The target is a carboxypeptidase regulatory-like domain-containing protein from Pseudomonadota.

Target sequence: MQNRFISKFSIRLYLTLYLLVHAASSSAHGGGATLDAAGVSRTFTAVVLVSCFDDDNGPAENLIARVRDNSPPVPGLLVNLQLFKGNKAISITDTVSGDADYSPYVTLHGGPGVYYMIITKTDAGARSVDAEWHCQTVDNIHTGTEISISQFN

Starting binder sequence: DNVPREVAEGLGIKDFEVLSENAIVIIADTVEEAFELQRKVKKELRKRGYEPIAQILLPLDGKWNALILARKRQ

Folding the sequences together gives this model.
């Protein structure tokens, strides 16, 4: 067994992990986090990779997702969600800052495999955000859905 | 003993690095393989009384690095 020195990049991985546990997850296919906790980054981007697969409920055909902003309202500071796979994307913006209601679902019909779910903001400022997501069969039956974080800065 | 190591070895995973008793990195050629291996490792960790608390997946040096952070349940 060989020990590794922890790099600055590995430290960022650990810090990203701790910041992701801000909000309690309330469902198997949802979670929360605080975006731009320091409040200074117009470009803060969460990239969540979503694997859609057949967990014995049938082949994956689409990914649905939605987003809500749980922070107090700030005019002009809105939260965006985009799904991307292959050569297609679909987007939605929660149109009212801090209204605590979910956006409508967006659906991307990208088949089985790995989707990008990208969550951004329209300006600098900390936002406590929840998202929900589900991989579904062609008949919109829930099927294999797993995530992994790829960016949170 | 290191449970994440035992799990990875038991699954026949050849490319991994143990960071601690609570953290392991799996190295895979494709993002799909990385997810599959993360899924298998998480399942086995749960059987061993560990709860996965974070999954991170990064492309590094032409490979996918899949981190799993897990803590022992009380």
């Amino acid at each position: 067994m060989q020990n590794r020195f922890i790099s600055k990049f590995s430290i960022r991985l650990y810090l990203t992990l701790y910041l992701l546990v801000h909000a309690a997850s309330s469902s198997a296919h949802g979670g929360g986090a605080t975006l731009d906790a320091a409040g200074v980054s117009r470009t803060f981007t969460a990239v969540v990779l979503v694997s859609c697969f057949d967990d014995d409920n049938g082949p994956a055909e689409n990914l649905i997702a939605r987003v809500r902003d749980n922070s107090p309202p700030v005019p002009g500071l809105l939260v965006n969600l985009q799904l991307f796979k292959g050569n297609k994307a679909i987007s939605i913006t929660d149109t009212v800052s801090g209204d605590a209601d979910y956006s409508p679902y967006v659906t991307l019909h990208g088949g089985p495999g790995v989707y990008y779910m990208i969550i951004t903001k329209t300006d600098a400022g900390a936002r406590s955000v929840d998202a929900e997501w589900h991989c579904q069969t062609v008949d919109n039956i829930h099927t294999g859905t797993e995530i992994s974080i790829s960016q949170f800065n | 003993d290191n449970v994440p190591r035992e799990v990875a070895e038991g699954l026949g995973i050849k490319d991994f690095e143990v960071l601690s008793e609570n953290a392991i990195v799996i190295i895979a050629d494709t993002v799909e393989e990385a997810f599959e291996l993360q899924r298998k490792v998480k399942k086995e960790l749960r059987k061993r009384g560990y709860e996965p608390i974070a999954q991170i997946l990064l492309p590094l040096d032409g490979k996918w690095n899949a981190l799993i952070l897990a803590r022992k349940r009380q």

Every structure and outcome here is a computed prediction, not a measurement.

Q: Are Arg39→Lys and Ile56→Trp worth making in the starting binder?

A: Probably not; binding is predicted to fall. On binder strand 3, Trp56 adds packing against target residues Ile149 to Phe152. On helix 2, Lys39 keeps arginine's hydrogen bond to target Ser51 but loses its salt bridge to Glu146, which may outweigh that gain. The starting binder remains the working design.

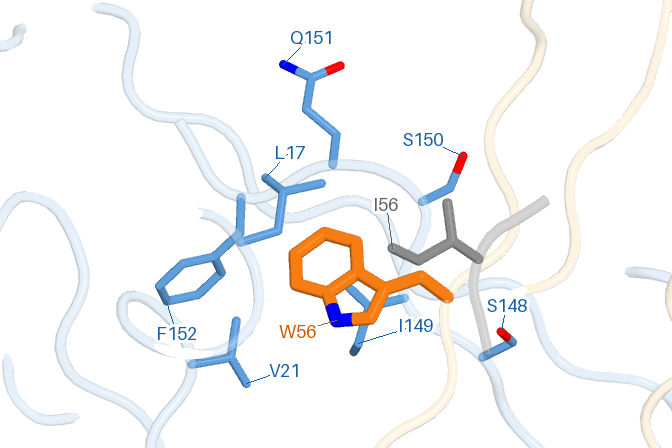
Ile56→Trp near target Ser148 to Phe152, with the old side chain gray, the new one orange and target residues blue. Dashes in these pictures mark polar contacts in a single prediction; the text counts only contacts that most of the models share.

Q: If the binder carried Gln55→Trp, Leu57→Asn and Leu69→Val, would it bind more strongly?

A: No, much weaker binding is predicted, with no reliable placement on the target. Binder Gln55 and Leu57 pair backbone to backbone with target Ile149, while Leu69 has no steady contact. Disturbing that strand pairing is a plausible cause.

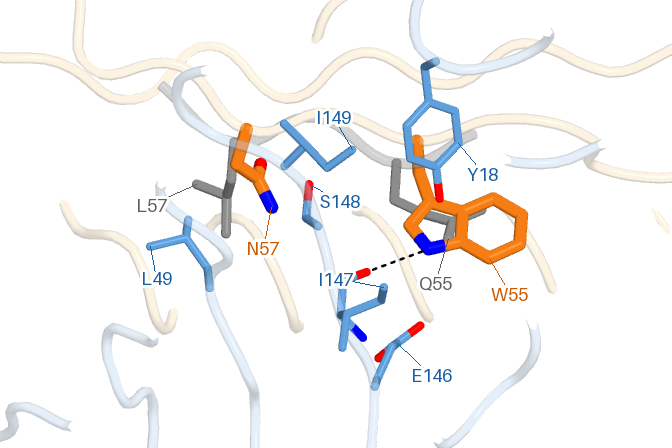
Leu57→Asn and Gln55→Trp near target Leu49, Ser148 and Ile149.

Q: Is the version with Glu32→Tyr, Leu57→Tyr and Leu60→Val better than the working design?

A: No, it is predicted to be far poorer, and its docking is uncertain. Of the binder residues replaced, only Leu57 makes substantial contact. Tyrosine may be too bulky for its place against target Leu49 and Ser148, though the substitutions are not tested separately.

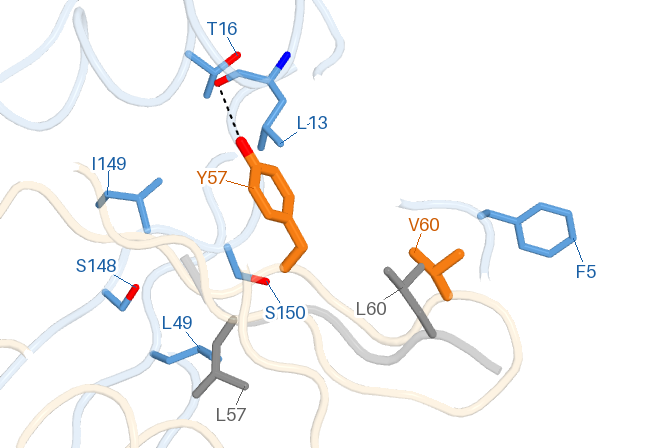
Leu57→Tyr and Leu60→Val near target Leu13, Leu49 and Ser148.

Q: Are Arg5→Trp and Gln38→Arg worth making?

A: Probably not; predicted binding falls sharply. Binder position 5 stays out of contact. On helix 2, Gln38 only grazes target Ser148, whereas Arg38 hydrogen-bonds to it and to the Ile147 backbone, and forms a salt bridge with Glu146. However, binder Gln55 loses its hold on target Ser148 and Ile149, suggesting that the new bonds come at the expense of strand pairing.

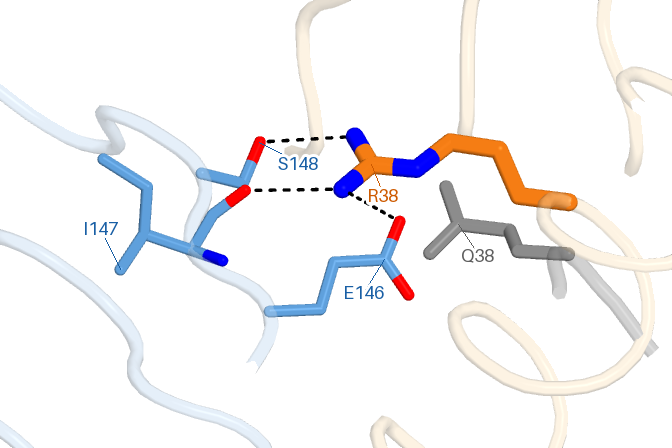
Gln38→Arg beside target Glu146, Ile147 and Ser148.

Q: Would Ala23→Trp and Phe35→Tyr strengthen binding?

A: No, it is expected to weaken greatly, and no dependable complex emerges. Binder Ala23 lacks steady contact, but Phe35 on helix 2 nestles among target Leu49, Ser51, Val114 and Glu146 to Ser148. That site may have no room for tyrosine's hydroxyl.

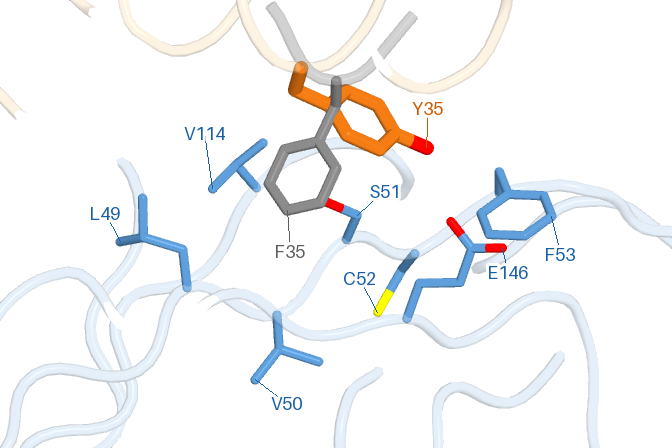
Phe35→Tyr near target Leu49, Ser51 and Val114.

Q: Does the version with Glu32→His and Arg39→Gln beat the working design?

A: No, it is modelled as a far poorer binder, with no convincing bound position. Binder Glu32 only brushes target Val114, so the likelier cause is losing Arg39: shorter, neutral glutamine cannot reproduce its salt bridge to target Glu146.

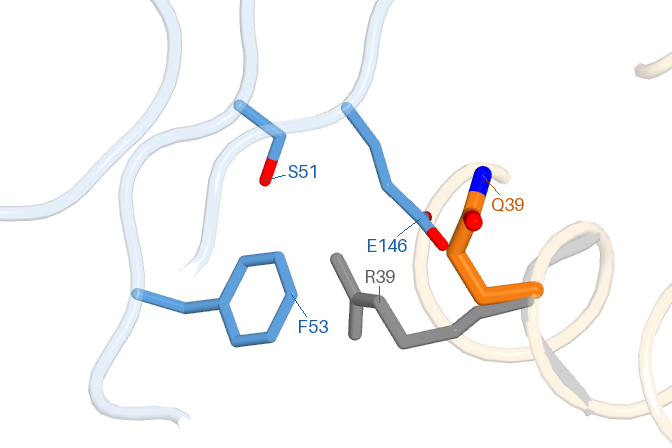
Arg39→Gln laid onto the working design's pose, near target Ser51, Phe53 and Glu146.

Q: Are Val31→Pro and Leu57→Met worthwhile?

A: Not for binding; little change is expected. Binder Pro31 rests on target Val114 as valine does, and flexible, nonpolar Met57 preserves leucine's packing and backbone bonds. Binder Glu32 gains packing against target Val114, while binder Arg39 loses its hydrogen bond to target Ser51. Neither substitution is kept.

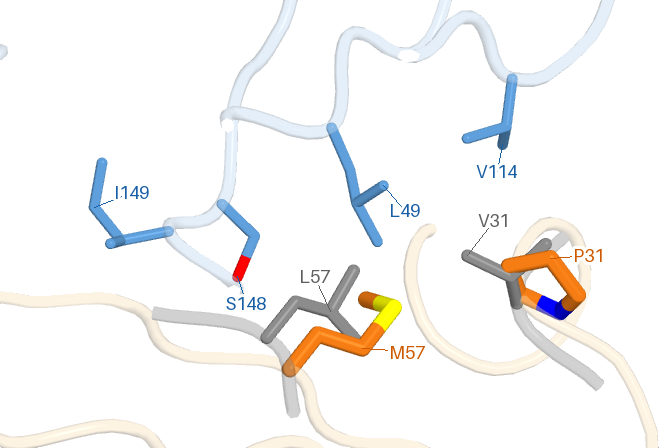
Leu57→Met and Val31→Pro near target Leu49, Val114 and Ser148.

Q: If the binder carried Ala54→Leu and Asn65→His, would it bind more tightly?

A: Yes, stronger binding is predicted. Neither original residue touches the target steadily. Now Leu54, on binder strand 3, reaches target Tyr18 and Val21, and His65, on strand 4, packs against and hydrogen-bonds to target Tyr14. Either may help by extending the interface along the target's helix. Both enter the working design.

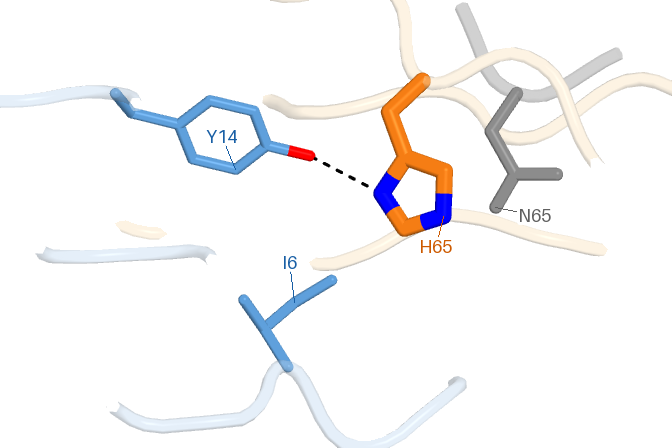
Asn65→His near target Ile6 and Tyr14.

Q: Is the version with Arg39→His and Leu58→Gln a better binder?

A: No, it is predicted to be poorer. Binder His39 hydrogen-bonds to target Glu146, but the salt bridge and contacts with Ser51 and Phe53 disappear. Polar Gln58 on binder strand 3 bonds to the backbone of target Ser150, giving up leucine's packing against Leu13, Tyr14 and Leu17. Either loss could matter.

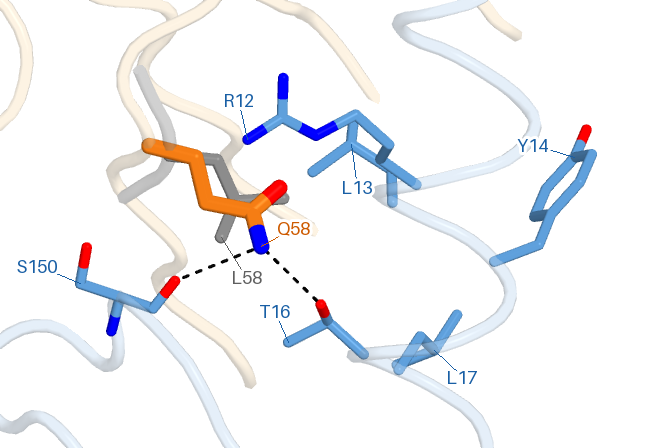
Leu58→Gln near target Leu13, Tyr14, Leu17 and Ser150.

Q: Is it worth making Glu9→Ile and Phe35→Ile?

A: Probably not; predicted binding drops steeply, and the binder cannot be placed with confidence. Its Glu9 has no steady contact, which points to position 35. Isoleucine is hydrophobic but probably cannot fill the ring's space among target Leu49, Ser51 and Val114.

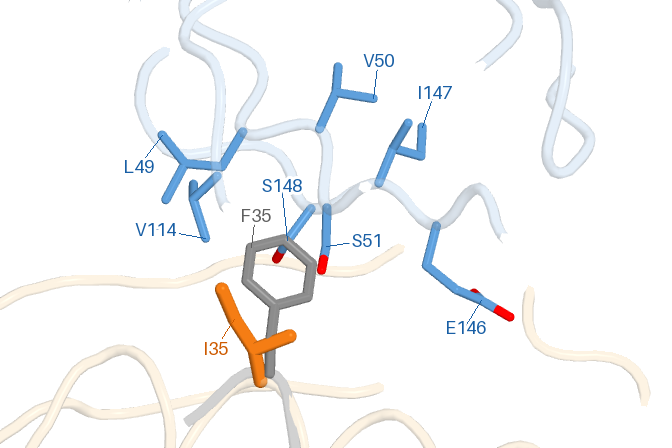
Phe35→Ile near target Leu49, Ser51 and Val114.

Q: Would Asp1→Met and Glu32→Asp make binding stronger?

A: Yes, a gain is predicted, although the contacts do not explain it. Binder position 1 stays out of contact, and Asp32 skims target Gly113 as well as Val114. Binder Val25 gains packing against target Ile6, while binder residues 55 to 57 lose backbone hydrogen bonds to target Ser148. Both substitutions are kept.

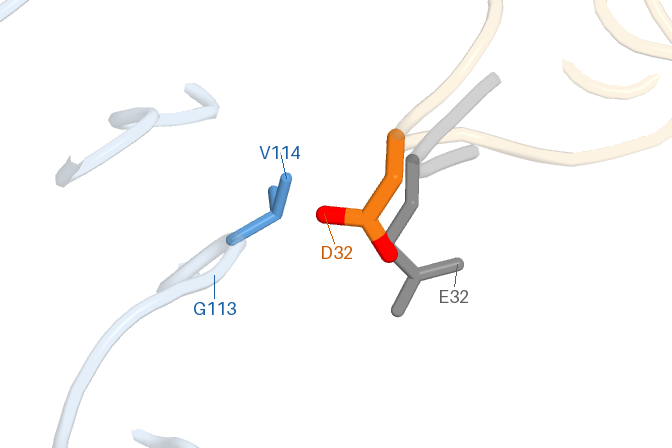
Glu32→Asp beside target Gly113 and Val114.

Q: Is the version with Arg48→His, Leu60→Glu and Ala66→Gly better than the working design?

A: Yes, it is predicted to bind better. On binder strand 3, Glu60 trades leucine's packing against target Ser10 and Tyr14 for a salt bridge with Arg12. Binder positions 48 and 66 remain without steady contact. The binder also shifts: its Leu54 moves to target Leu20, and its Gln55 gains hydrogen bonds to target Glu146 and the Ile147 backbone. The charge pair plausibly helps, but cannot be credited alone. All three substitutions are carried forward.

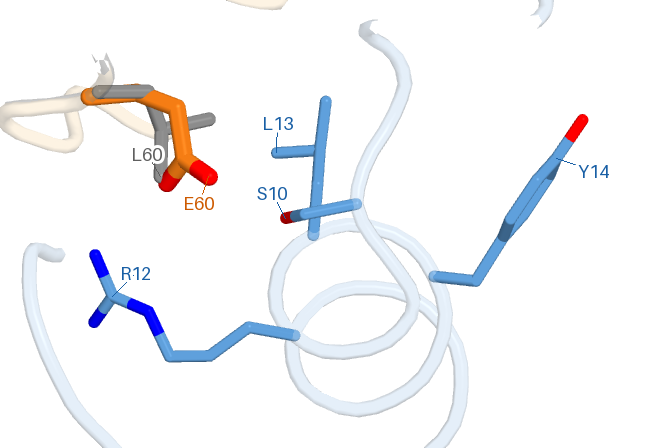
Leu60→Glu near target Ser10, Arg12 and Tyr14.

Q: Are Gln38→Val and Leu58→Ile worth making?

A: Probably not; a large fall in binding is predicted. Binder Val38 cannot make the hydrogen bond that Gln38 now forms with target Ser148. Binder Ile58 keeps contact with target Arg12 but loses Leu13 and Ser150, and binder Ile56 and Leu67 lose some packing on the target's helix. Isoleucine's branching near the backbone may fit poorly here.

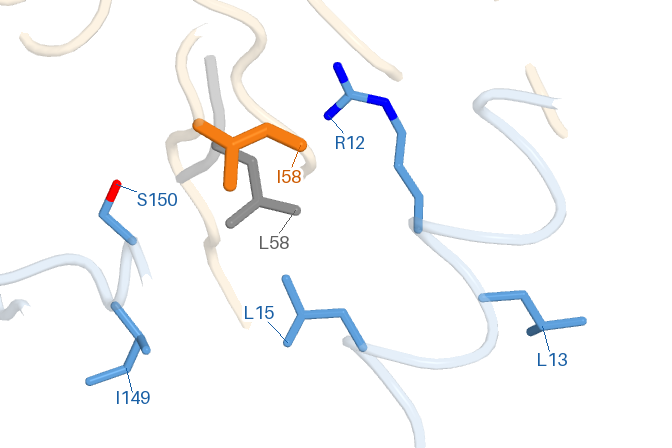
Leu58→Ile near target Arg12, Leu13 and Ser150.

Q: If the binder carried Leu54→Lys and Leu58→Ile, would binding strengthen?

A: No, it is expected to weaken. Binder Lys54 leaves target Leu20 for Val21 and the Ala24 backbone. Binder Ile58 touches target Leu13 and Thr16, losing Arg12 and Ser150. Binder Ile56 again sheds helix contacts, and Pro59 loses its backbone bond to target Arg12, suggesting that strand 3 sits less snugly.

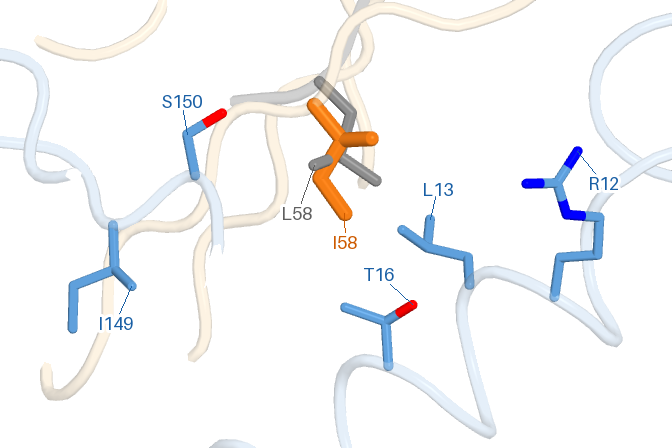
Leu58→Ile near target Arg12, Leu13 and Thr16.

Q: Does the version with Ile56→Ser, Leu57→His and Pro59→Ala outdo the working design?

A: No, predicted binding is far poorer. Binder Ser56 abandons isoleucine's packing on the target's helix and takes over pairing with target Ile149, while binder His57 moves to target Leu13 and Tyr14. In the shifted binder, Ala59 lacks proline's backbone bond to target Arg12, and Arg39 loses its salt bridge. The hydrophobic side chains probably help hold the strand in register.

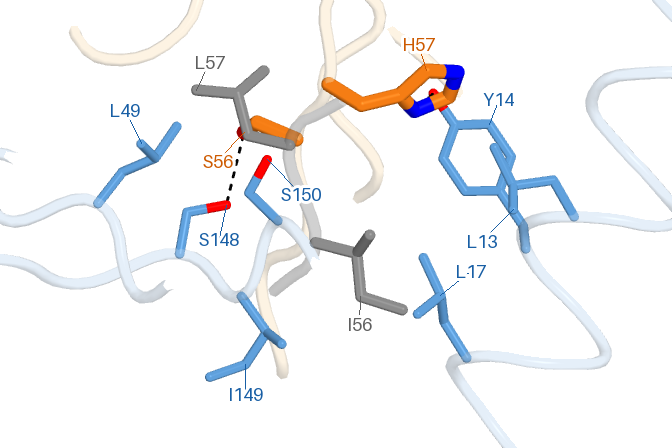
Ile56→Ser and Leu57→His near target Leu13, Tyr14 and Ile149.

Q: Are Asp32→Gln and Glu60→His worthwhile?

A: Probably not; binding is predicted to fall. Binder position 32 still only grazes the target. Binder His60 lies against target Phe9 in place of glutamate's salt bridge to Arg12, and binder Leu58 and Leu67 lose some packing. This fits a preference for negative charge at position 60, without isolating it.

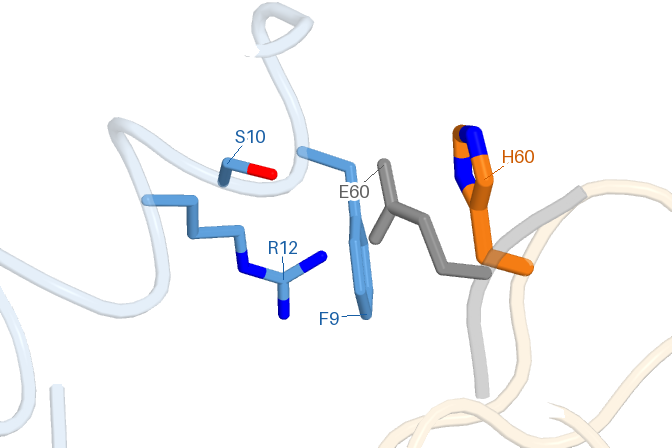
Glu60→His near target Phe9, Ser10 and Arg12.

The best design overall carries Asp1→Met, Glu32→Asp, Arg48→His, Ala54→Leu, Leu60→Glu, Asn65→His and Ala66→Gly. It is predicted to bind far better than the start, with a confidently modelled interface.

Final binder sequence: MNVPREVAEGLGIKDFEVLSENAIVIIADTVDEAFELQRKVKKELRKHGYEPILQILLPEDGKWHGLILARKRQ

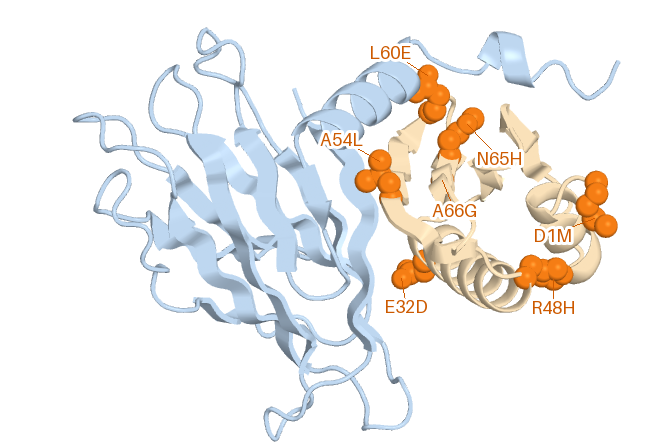
The final complex, with the target pale blue, the binder pale orange and side chains that differ from the start as orange spheres.

On binder helix 2, the predictions favor phenylalanine at 35 against target Leu49 and Val114, glutamine at 38 bonding to target Ser148, and arginine at 39, which joins binder Lys42 in pairing with target Glu146. On strand 3, they favor Gln55 and a nonpolar residue at 57, leucine or methionine, aligned with the backbone of target Ile149. They also favor hydrophobic Leu54, Ile56 and Leu58 on the binder facing the target's helix, and an acidic residue at 60 opposite target Arg12.

Because the substitutions come in groups, these preferences are inferences. The predictions argue against replacing binder Phe35 or Arg39, putting polar side chains at 56 to 58 or isoleucine at 58, and adding contacts at the cost of the existing strand pairing or salt bridges.